Client: What is the starting design, and how does it sit?

Consultant: It is a nanobody against a Micrococcales L-threonylcarbamoyladenylate synthase.

Target: MSPVYDCTTESGRAEGIAAAVEVVRDGGVVVLPTDTVYGIGADAFSPEAVASVLAAKGRGREMPPPVLVPSVRTVDGLATDVPEWARDLIREFWPGPLTLVLKAQSSLMWDLGDTNGTVAVRMPKDDTALALLGEVGPMAVTSANLTGRPPATTVTDAAAQLGAAVAVYLDAGPTTSTEVSTIVDCTADEPVVLRAGAVTQEQLDAVLHPAPDAEEPEPTQALELPADPAADSTPDSSTPDSSTPGETR

Starting nanobody: EVQLAESGGGLVEPGGSLRLSCAASGRISDVNIMGWGRQAPGKQRELVATIDDDGTAYYVDSVKGRFTISRDNAKNTVYLQMNSLKPEDTAVYYCNAMKEADNEIYLLSWGQGTQVTVSS

Backbone model:
């Protein structure tokens, strides 16, 4: 039985993250918490490790996993031609349950599957996930379930579905939401919502079409300044209520 | 594997209407989301509308209120009703099919395209 680390305690979380770092660096597969559902993941830059994630889920290359990132700055290494309005969405909603489909940098030495030149990217709002990502870099992470089964919201369910295909399970308790991430296609001139989830259309519109007179006053929480995922001691509560309009240029 | 056949394009005056159709065939059991994209001269192809198998539709802002996407699941056909057409709607319109699985969305295919020209 693969080890399960209790990440609800400080020492268990430190041990769990250290074990997961070793596994990921060796090309292994882990289960980790996210701000949506539990994820199964591996080093995004190891084609063999990504293939192991797909195999564990019983899926093929036609379903490439999205990539989780430790910071906003990581996007510039993965994506090209990112629209300015997509950067506005990142500033407002990351870390959080917004997935952006972006044009991938063509020079990347990775193989996520049949991506058709794009990459789905998200910075999760979960301290355990971000600590792991900060140590190992981008990870290919998808829902922790067998394909066609409900996504896991507990490690117990993830382990029941995925078993020994996963080398380490990080248990941060039940996820706080069962809502899925919102997915926006950002590969062209205008955004296209592919799926509305935890970030609503109204929240997206507030960023993309801000009220004419409210643009300058509020500091938008310095997402551009801190490369860290809103790690400034200023509460990133400026982003938790997505109804606050970001503001613009 | 999933083949898409568009029809209904043509020449229309500004303010006019067209209705595009796209019939899907092949491995259609994998198709959860259908949509329309367009490619204007000198631009890259972009999605303009999508519809899932429950009938939930999404649109880009430039077509909201003018275009309506609809779907007949029994015929595996998606439609785009385009009203109040403008010269900037001139493009080749492509049907697409996508799969949603395990909270992720994957492109399956694009059709061959149908020309829409809005000009006096």
């Amino acid at each position: 039985m693969s080890p399960v680390y209790d990440c609800t305690t400080e020492s268990g979380r430190a041990e769990g993250i250290a074990a997961a770092v070793e596994v990921v660096r060796d090309g292994g597969v882990v289960v980790l918490p996210t701000d949506t559902v539990y994820g199964i993941g591996a080093d995004a830059f190891s084609p063999e490790a990504v293939a192991s994630v797909l195999a564990a889920k019983g899926r093929g290359r036609e379903m490439p996993p999205p990539v989780l990132v430790p910071s906003v700055r990581t996007v510039d290494g993965l994506a090209t031609d990112v629209p300015e309005w997509a950067r506005d969405l990142i500033r407002e909603f990351w870390p959080g349950p917004l997935t952006l489909v972006l044009k991938a940098q063509s020079s990347l030495m990775w193989d996520l599957g049949d991506t058709n030149g794009t990459v789905a990217v998200r910075m999760p709002k979960d301290d355990t996930a971000l600590a792991l990502l900060g140590e190992v870099g981008p990870m290919a992470v998808t829902s922790a379930n067998l394909t066609g089964r409900p996504p896991a919201t507990t490690v117990t369910d993830a382990a029941a579905q995925l078993g020994a295909a996963v080398a380490v399970y990080l248990d941060a308790g039940p996820t706080t939401s069962t809502e899925v991430s919102t997915i926006v296609d950002c590969t062209a001139d205008e955004p296209v919502v592919l799926r509305a989830g935890a970030v609503t259309q109204e929240q997206l519109d507030a960023v993309l079409h801000p009220a004419p007179d409210a643009e300058e006053p509020e500091p938008t929480q310095a997402l551009e300044l801190p490369a860290d995922p809103a790690a400034d001691s200023t509460p990133d509560s400026s982003t938790p209520d997505s109804s606050t309009p970001g503001e613009t240029r | 594997e999933v083949q898409l056949a568009e029809s209904g394009g043509g020449l229309v005056e500004p303010g006019g209407s067209l209705r595009l159709s796209c019939a899907a065939s092949g491995r259609i059991s994998d198709v959860n989301i259908m949509g329309w994209g367009r490619q204007a001269p000198g631009k890259q192809r972009e999605l303009v509308a999508t519809i899932d198998d429950d009938g939930t539709a999404y649109y880009v802002d430039s077509v909201k209120g003018r275009f309506t996407i609809s779907r007949d699941n029994a015929k595996n056909t998606v439609y785009l009703q385009m009203n109040s057409l403008k010269p900037e709607d001139t493009a080749v319109y492509y049907c697409n099919a996508m799969k949603e699985a395990d909270n992720e969305i994957y492109l399956l295919s694009w059709g061959q395209g149908t020309q829409v020209t809005v000009s006096s």

Numbering is sequential along each chain. All structures and outcomes here are predictions, with no affinity measurements behind them. CDR3 makes much of the interface: its Asp102 forms salt bridges with target Lys57 and Arg59, Glu100 pairs with target Arg195, and Ile105 rests against target Ile183 and Leu194. CDR2 and the framework lie along target Glu190 to Ala196.

Client: What does the first step do, with aspartate 102 to serine and leucine 107 to phenylalanine?

Consultant: Predicted binding is much weaker, and no reliable pose emerges. Serine cannot replace Asp102's salt bridges, a likely cost, although the mutation at Leu107, which only grazes target Asn116, may contribute.

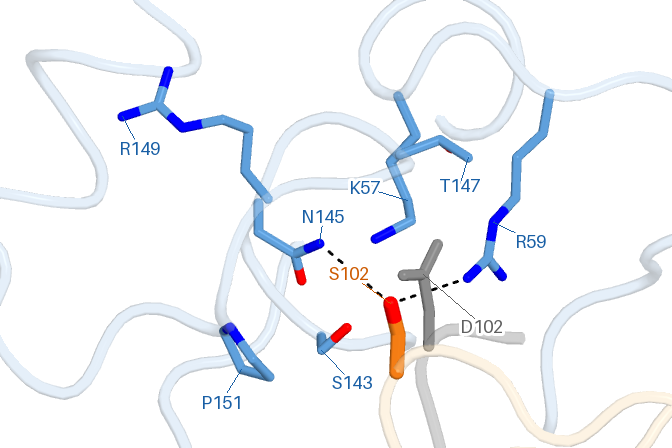
Aspartate 102 to serine near target Lys57, Arg59 and Asn145, with the old side chain gray, the new one orange and target residues blue. Only one of the repeated predictions is pictured each time, with dashes for its possible hydrogen bonds; the text goes by what most predictions agree on, which may be fewer bonds.

Client: And tyrosine 58 to tryptophan with lysine 99 to arginine?

Consultant: This ranks far lower, with no dependable placement. In CDR2, Tyr58 lies against target Val193 and Ala196, where tryptophan may be too bulky. CDR3's Lys99 merely brushes target Met63, but either mutation could be responsible.

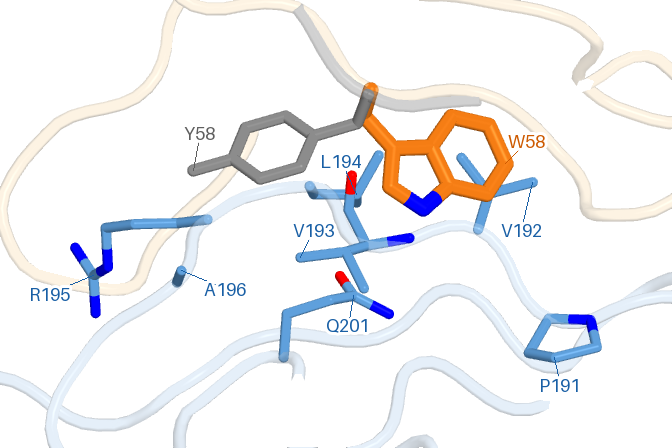
Tyrosine 58 to tryptophan, overlaid on the earlier pose, near target Val193 and Ala196.

Client: What about aspartate 30 to phenylalanine and tyrosine 106 to phenylalanine?

Consultant: Predicted binding is improved, and this becomes the incumbent. Phe106 gives up tyrosine's hydrogen bond to target Arg59 but stays against Met63 and Pro64, nonpolar neighbors that suit a plain ring. Position 30, in CDR1, makes no lasting contact before or after, so the contacts leave the gain unexplained.

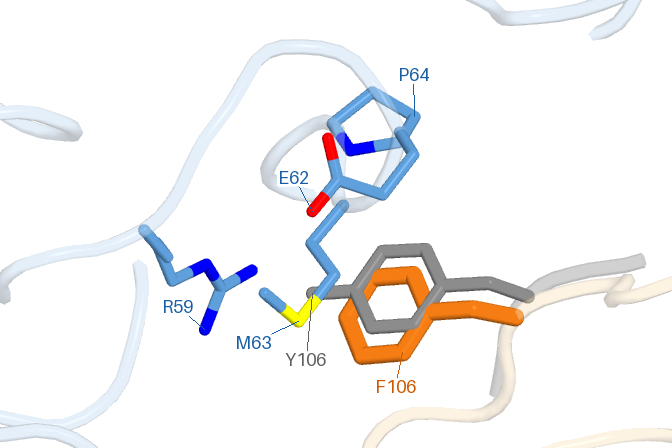
Tyrosine 106 to phenylalanine beside target Arg59, Met63 and Pro64.

Client: How do isoleucine 33 to methionine and tyrosine 58 to leucine fare?

Consultant: The predicted effect is negative. Leu58 only skims target Val193 and Leu194, perhaps a poor substitute for tyrosine's packing, and Met33 loses CDR1's faint touch on Leu194. The pose shifts, and framework Gln44 loses its hydrogen bond to the backbone of target Thr187.

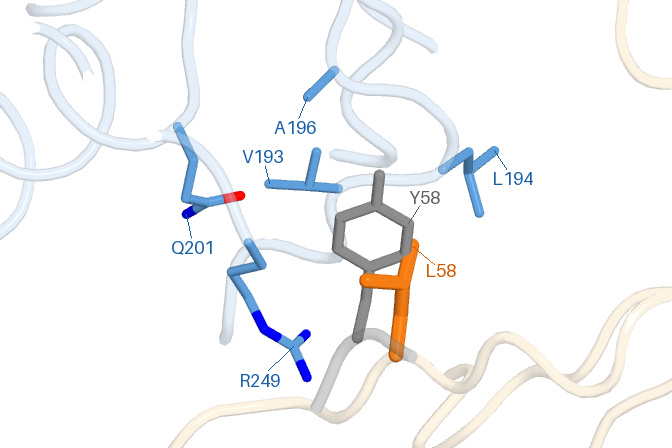
Tyrosine 58 to leucine near target Val193, Leu194 and Ala196.

Client: And tyrosine 58 to asparagine with leucine 108 to glycine?

Consultant: The pair is predicted to stabilize the complex, and both carry forward. Asn58 still nestles against target Val193 and adds a hydrogen bond to its backbone; an amide suits an exposed strand edge. Gly108 brushes target Asn116, where leucine had no steady contact. The pose also shifts, bringing binder Phe30 and Ala101 onto target Met63, so the credit cannot be divided.

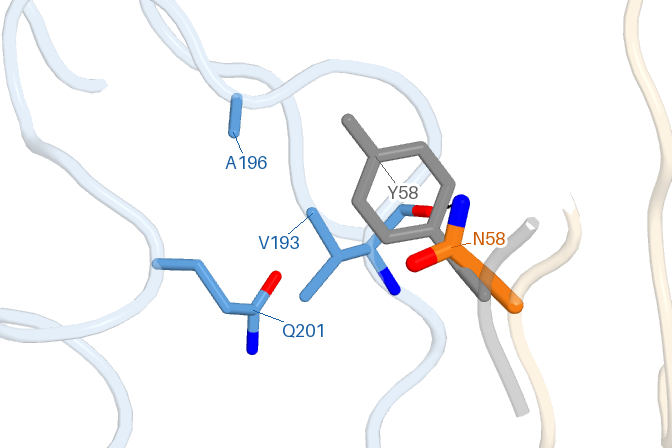
Tyrosine 58 to asparagine near target Val193, Ala196 and Gln201.

Client: What happens with lysine 99 to leucine and glutamate 100 to valine?

Consultant: Predicted binding is reduced. Leu99 leans on target Glu62, which lysine only grazes, but Val100 loses the salt bridge to target Arg195 and finds no replacement. That lost charge pair is a plausible cause.

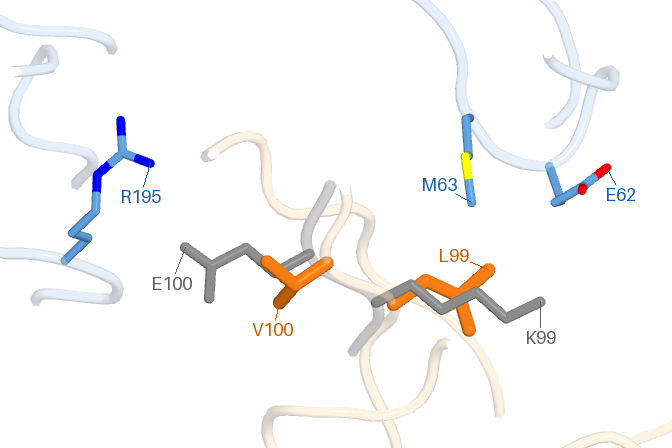
Lysine 99 to leucine and glutamate 100 to valine, with target Glu62, Met63 and Arg195.

Client: And phenylalanine 30 to threonine with lysine 99 to tryptophan?

Consultant: This ranks lower than the incumbent. Trp99 settles against target Glu62, while Thr30 loses phenylalanine's contact with Met63. Binder Ala101 also leaves target Met63, and binder Met98 leaves target Leu194, suggesting that the large ring disturbs its CDR3 neighbors.

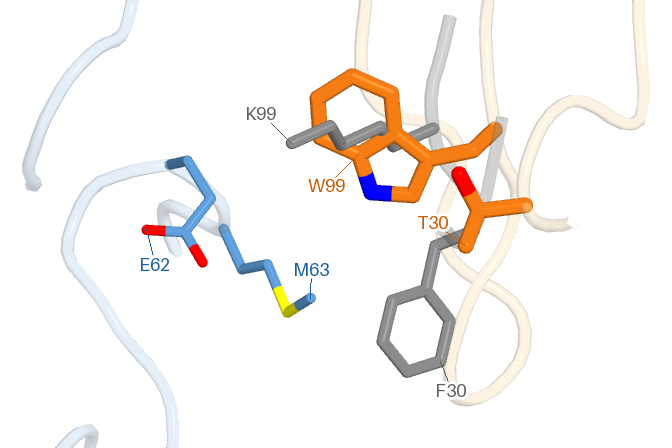
Lysine 99 to tryptophan and phenylalanine 30 to threonine, with target Glu62 and Met63.

Client: What about asparagine 103 to histidine and leucine 107 to proline?

Consultant: Predicted binding is stronger, giving a new incumbent. His103 keeps asparagine's contacts, resting on target Val180 and hydrogen-bonding through its backbone to Arg195. Pro107 trades leucine's contact with target Val101 and a backbone hydrogen bond to Asn116 for packing against Pro64, Thr115 and Asn116. Proline may also stiffen the loop, though neither mutation is tested alone.

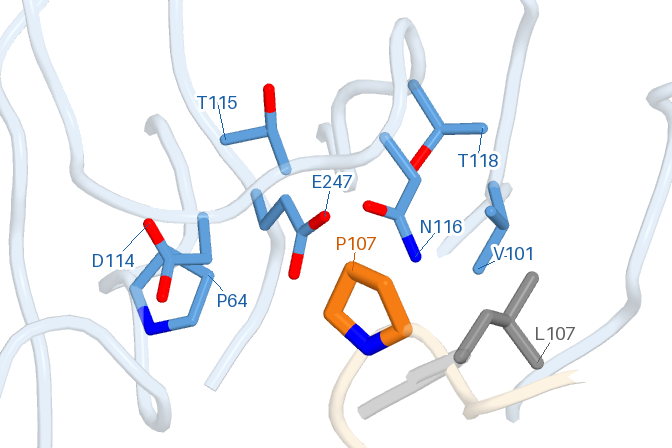
Leucine 107 to proline among target Pro64, Val101, Thr115 and Asn116.

Client: How about asparagine 58 to aspartate and lysine 99 to aspartate?

Consultant: The predicted effect is strongly negative, with no convincing pose. Aspartate lacks the amide hydrogen that Asn58 can donate to the backbone of target Val193. Asp99 would also put negative charge near target Glu62. Either could hurt.

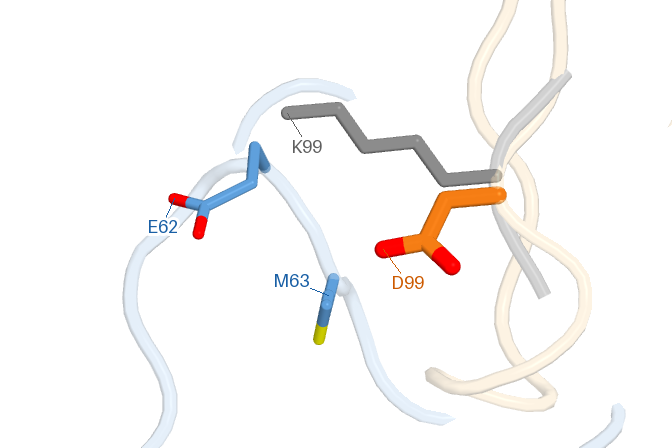
Lysine 99 to aspartate, overlaid on the earlier pose, near target Glu62 and Met63.

Client: And lysine 99 to phenylalanine with aspartate 102 to tyrosine?

Consultant: It ranks far lower and finds no trustworthy placement. Besides its salt bridges, Asp102 hydrogen-bonds to target Asn145 and the Gly148 backbone. A large neutral ring probably fits that polar site badly, while Phe99 removes the positive charge near target Glu62.

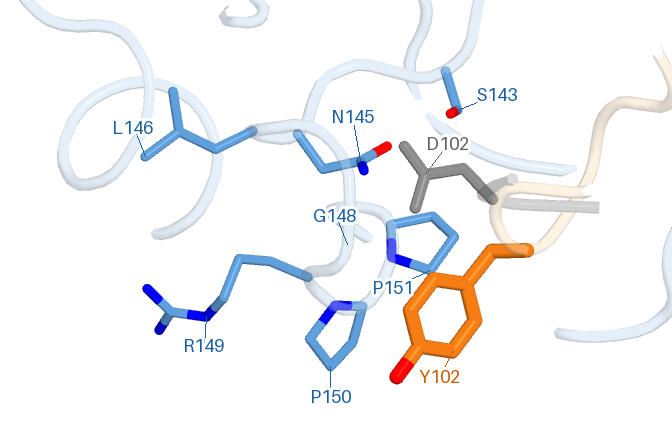
Aspartate 102 to tyrosine near target Ser143, Asn145 and Gly148.

Client: What do glutamate 100 to isoleucine and alanine 101 to glycine do?

Consultant: They are predicted to destabilize the complex greatly. Ile100 swaps the salt bridge for packing against target Ile183, Leu194 and Arg195. Gly101 leaves target Met63 and makes a backbone hydrogen bond to Arg195. Meanwhile binder Asp102 moves toward target Val180, abandoning Lys57, Arg59 and Asn145. The new contacts apparently cannot repay the lost charge pairs.

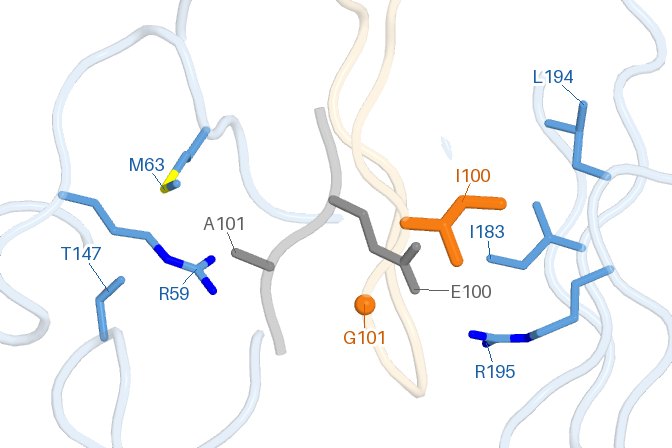
Glutamate 100 to isoleucine and alanine 101 to glycine, with target Met63, Ile183, Leu194 and Arg195.

Client: And phenylalanine 30 to aspartate with methionine 34 to leucine?

Consultant: Predicted binding is essentially unchanged, so the incumbent stays. Asp30 only brushes target Met63, and CDR1 position 34 has no steady contact either way. This suggests that Phe30's packing on that methionine adds little.

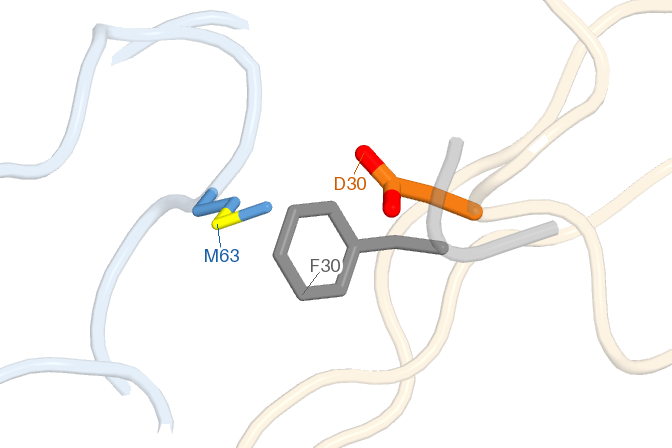
Phenylalanine 30 to aspartate beside target Met63.

Client: What about lysine 99 to arginine and aspartate 102 to histidine?

Consultant: Predicted binding is far weaker, with no credible pose. Arg99 preserves the charge near target Glu62, but His102 offers no negative charge to target Lys57 and Arg59. That is the likelier cause, although arginine at 99 also accompanies an earlier large drop.

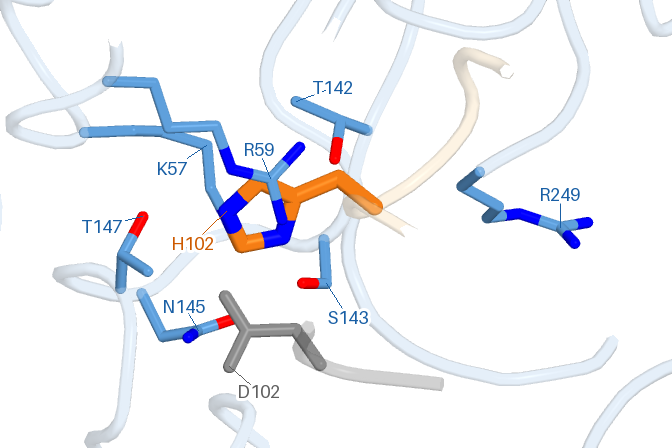
Aspartate 102 to histidine, overlaid on the earlier pose, near target Lys57, Arg59 and Asn145.

Client: And glutamate 100 to aspartate with glycine 108 to arginine?

Consultant: Predicted binding is sharply reduced. The shorter Asp100 scarcely reaches target Arg195, so length seems to matter as well as charge. Arg108 keeps glycine's backbone hydrogen bond to target Asn116 and gains a salt bridge with Asp185, but binder Ala101 loses target Met63. A new salt bridge does not guarantee a gain.

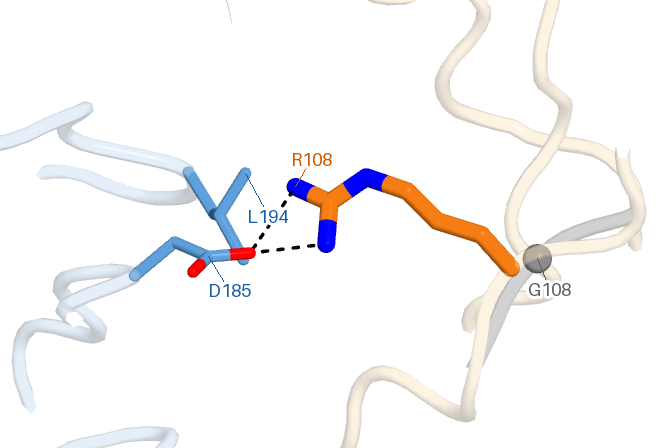
Glycine 108 to arginine near target Asp185 and Leu194.

Client: How do asparagine 58 to leucine and lysine 99 to glutamate compare?

Consultant: They rank lower. Leu58 still contacts target Val193 but cannot hydrogen-bond to its backbone through the side chain. Glu99 grazes target Met63 instead of Glu62, possibly repelled by the like charge.

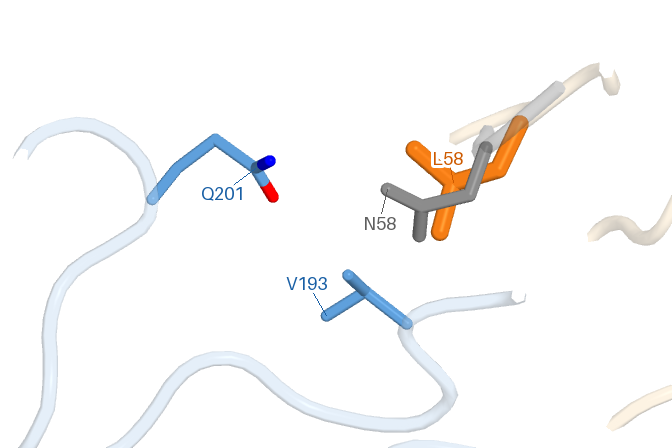
Asparagine 58 to leucine near target Val193 and Gln201.

Client: Which design is best overall?

Consultant: The incumbent from step eight, which ranks far higher than the start and has a confidently predicted interface. It carries the mutations to Phe30, Asn58, His103, Phe106, Pro107 and Gly108.

Final nanobody: EVQLAESGGGLVEPGGSLRLSCAASGRISFVNIMGWGRQAPGKQRELVATIDDDGTANYVDSVKGRFTISRDNAKNTVYLQMNSLKPEDTAVYYCNAMKEADHEIFPGSWGQGTQVTVSS

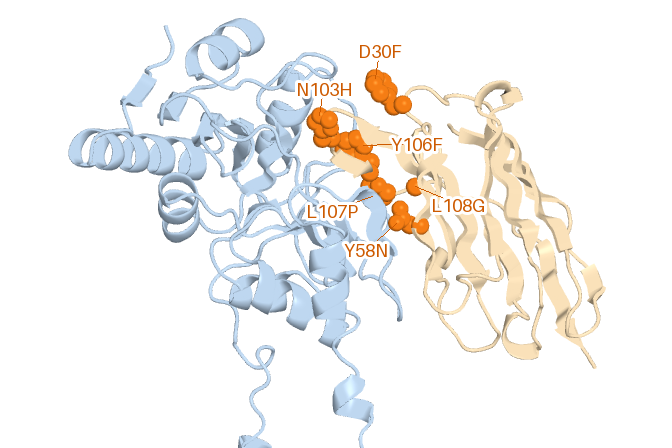
The whole final complex, with the target pale blue, the binder pale orange and side chains that differ from the start as orange spheres.

Client: So what does this target want from a binder?

Consultant: The predictions favor two acidic anchors in CDR3: Asp102 for target Lys57 and Arg59, and Glu100, long enough to reach target Arg195. Around them they favor nonpolar packing, with Ile105 on target Ile183 and Leu194, Ala101 and Phe106 on target Met63, and Pro107 on target Pro64. At binder position 58, a small neutral amide suits the backbone of target Val193, while position 30 seems more tolerant.

They disfavor neutralizing either anchor, shortening Glu100, or placing tryptophan, leucine or aspartate at 58. Every variant replacing binder Lys99 also ranks lower, despite its slight contact. All mutations come in pairs, so these preferences remain inferences.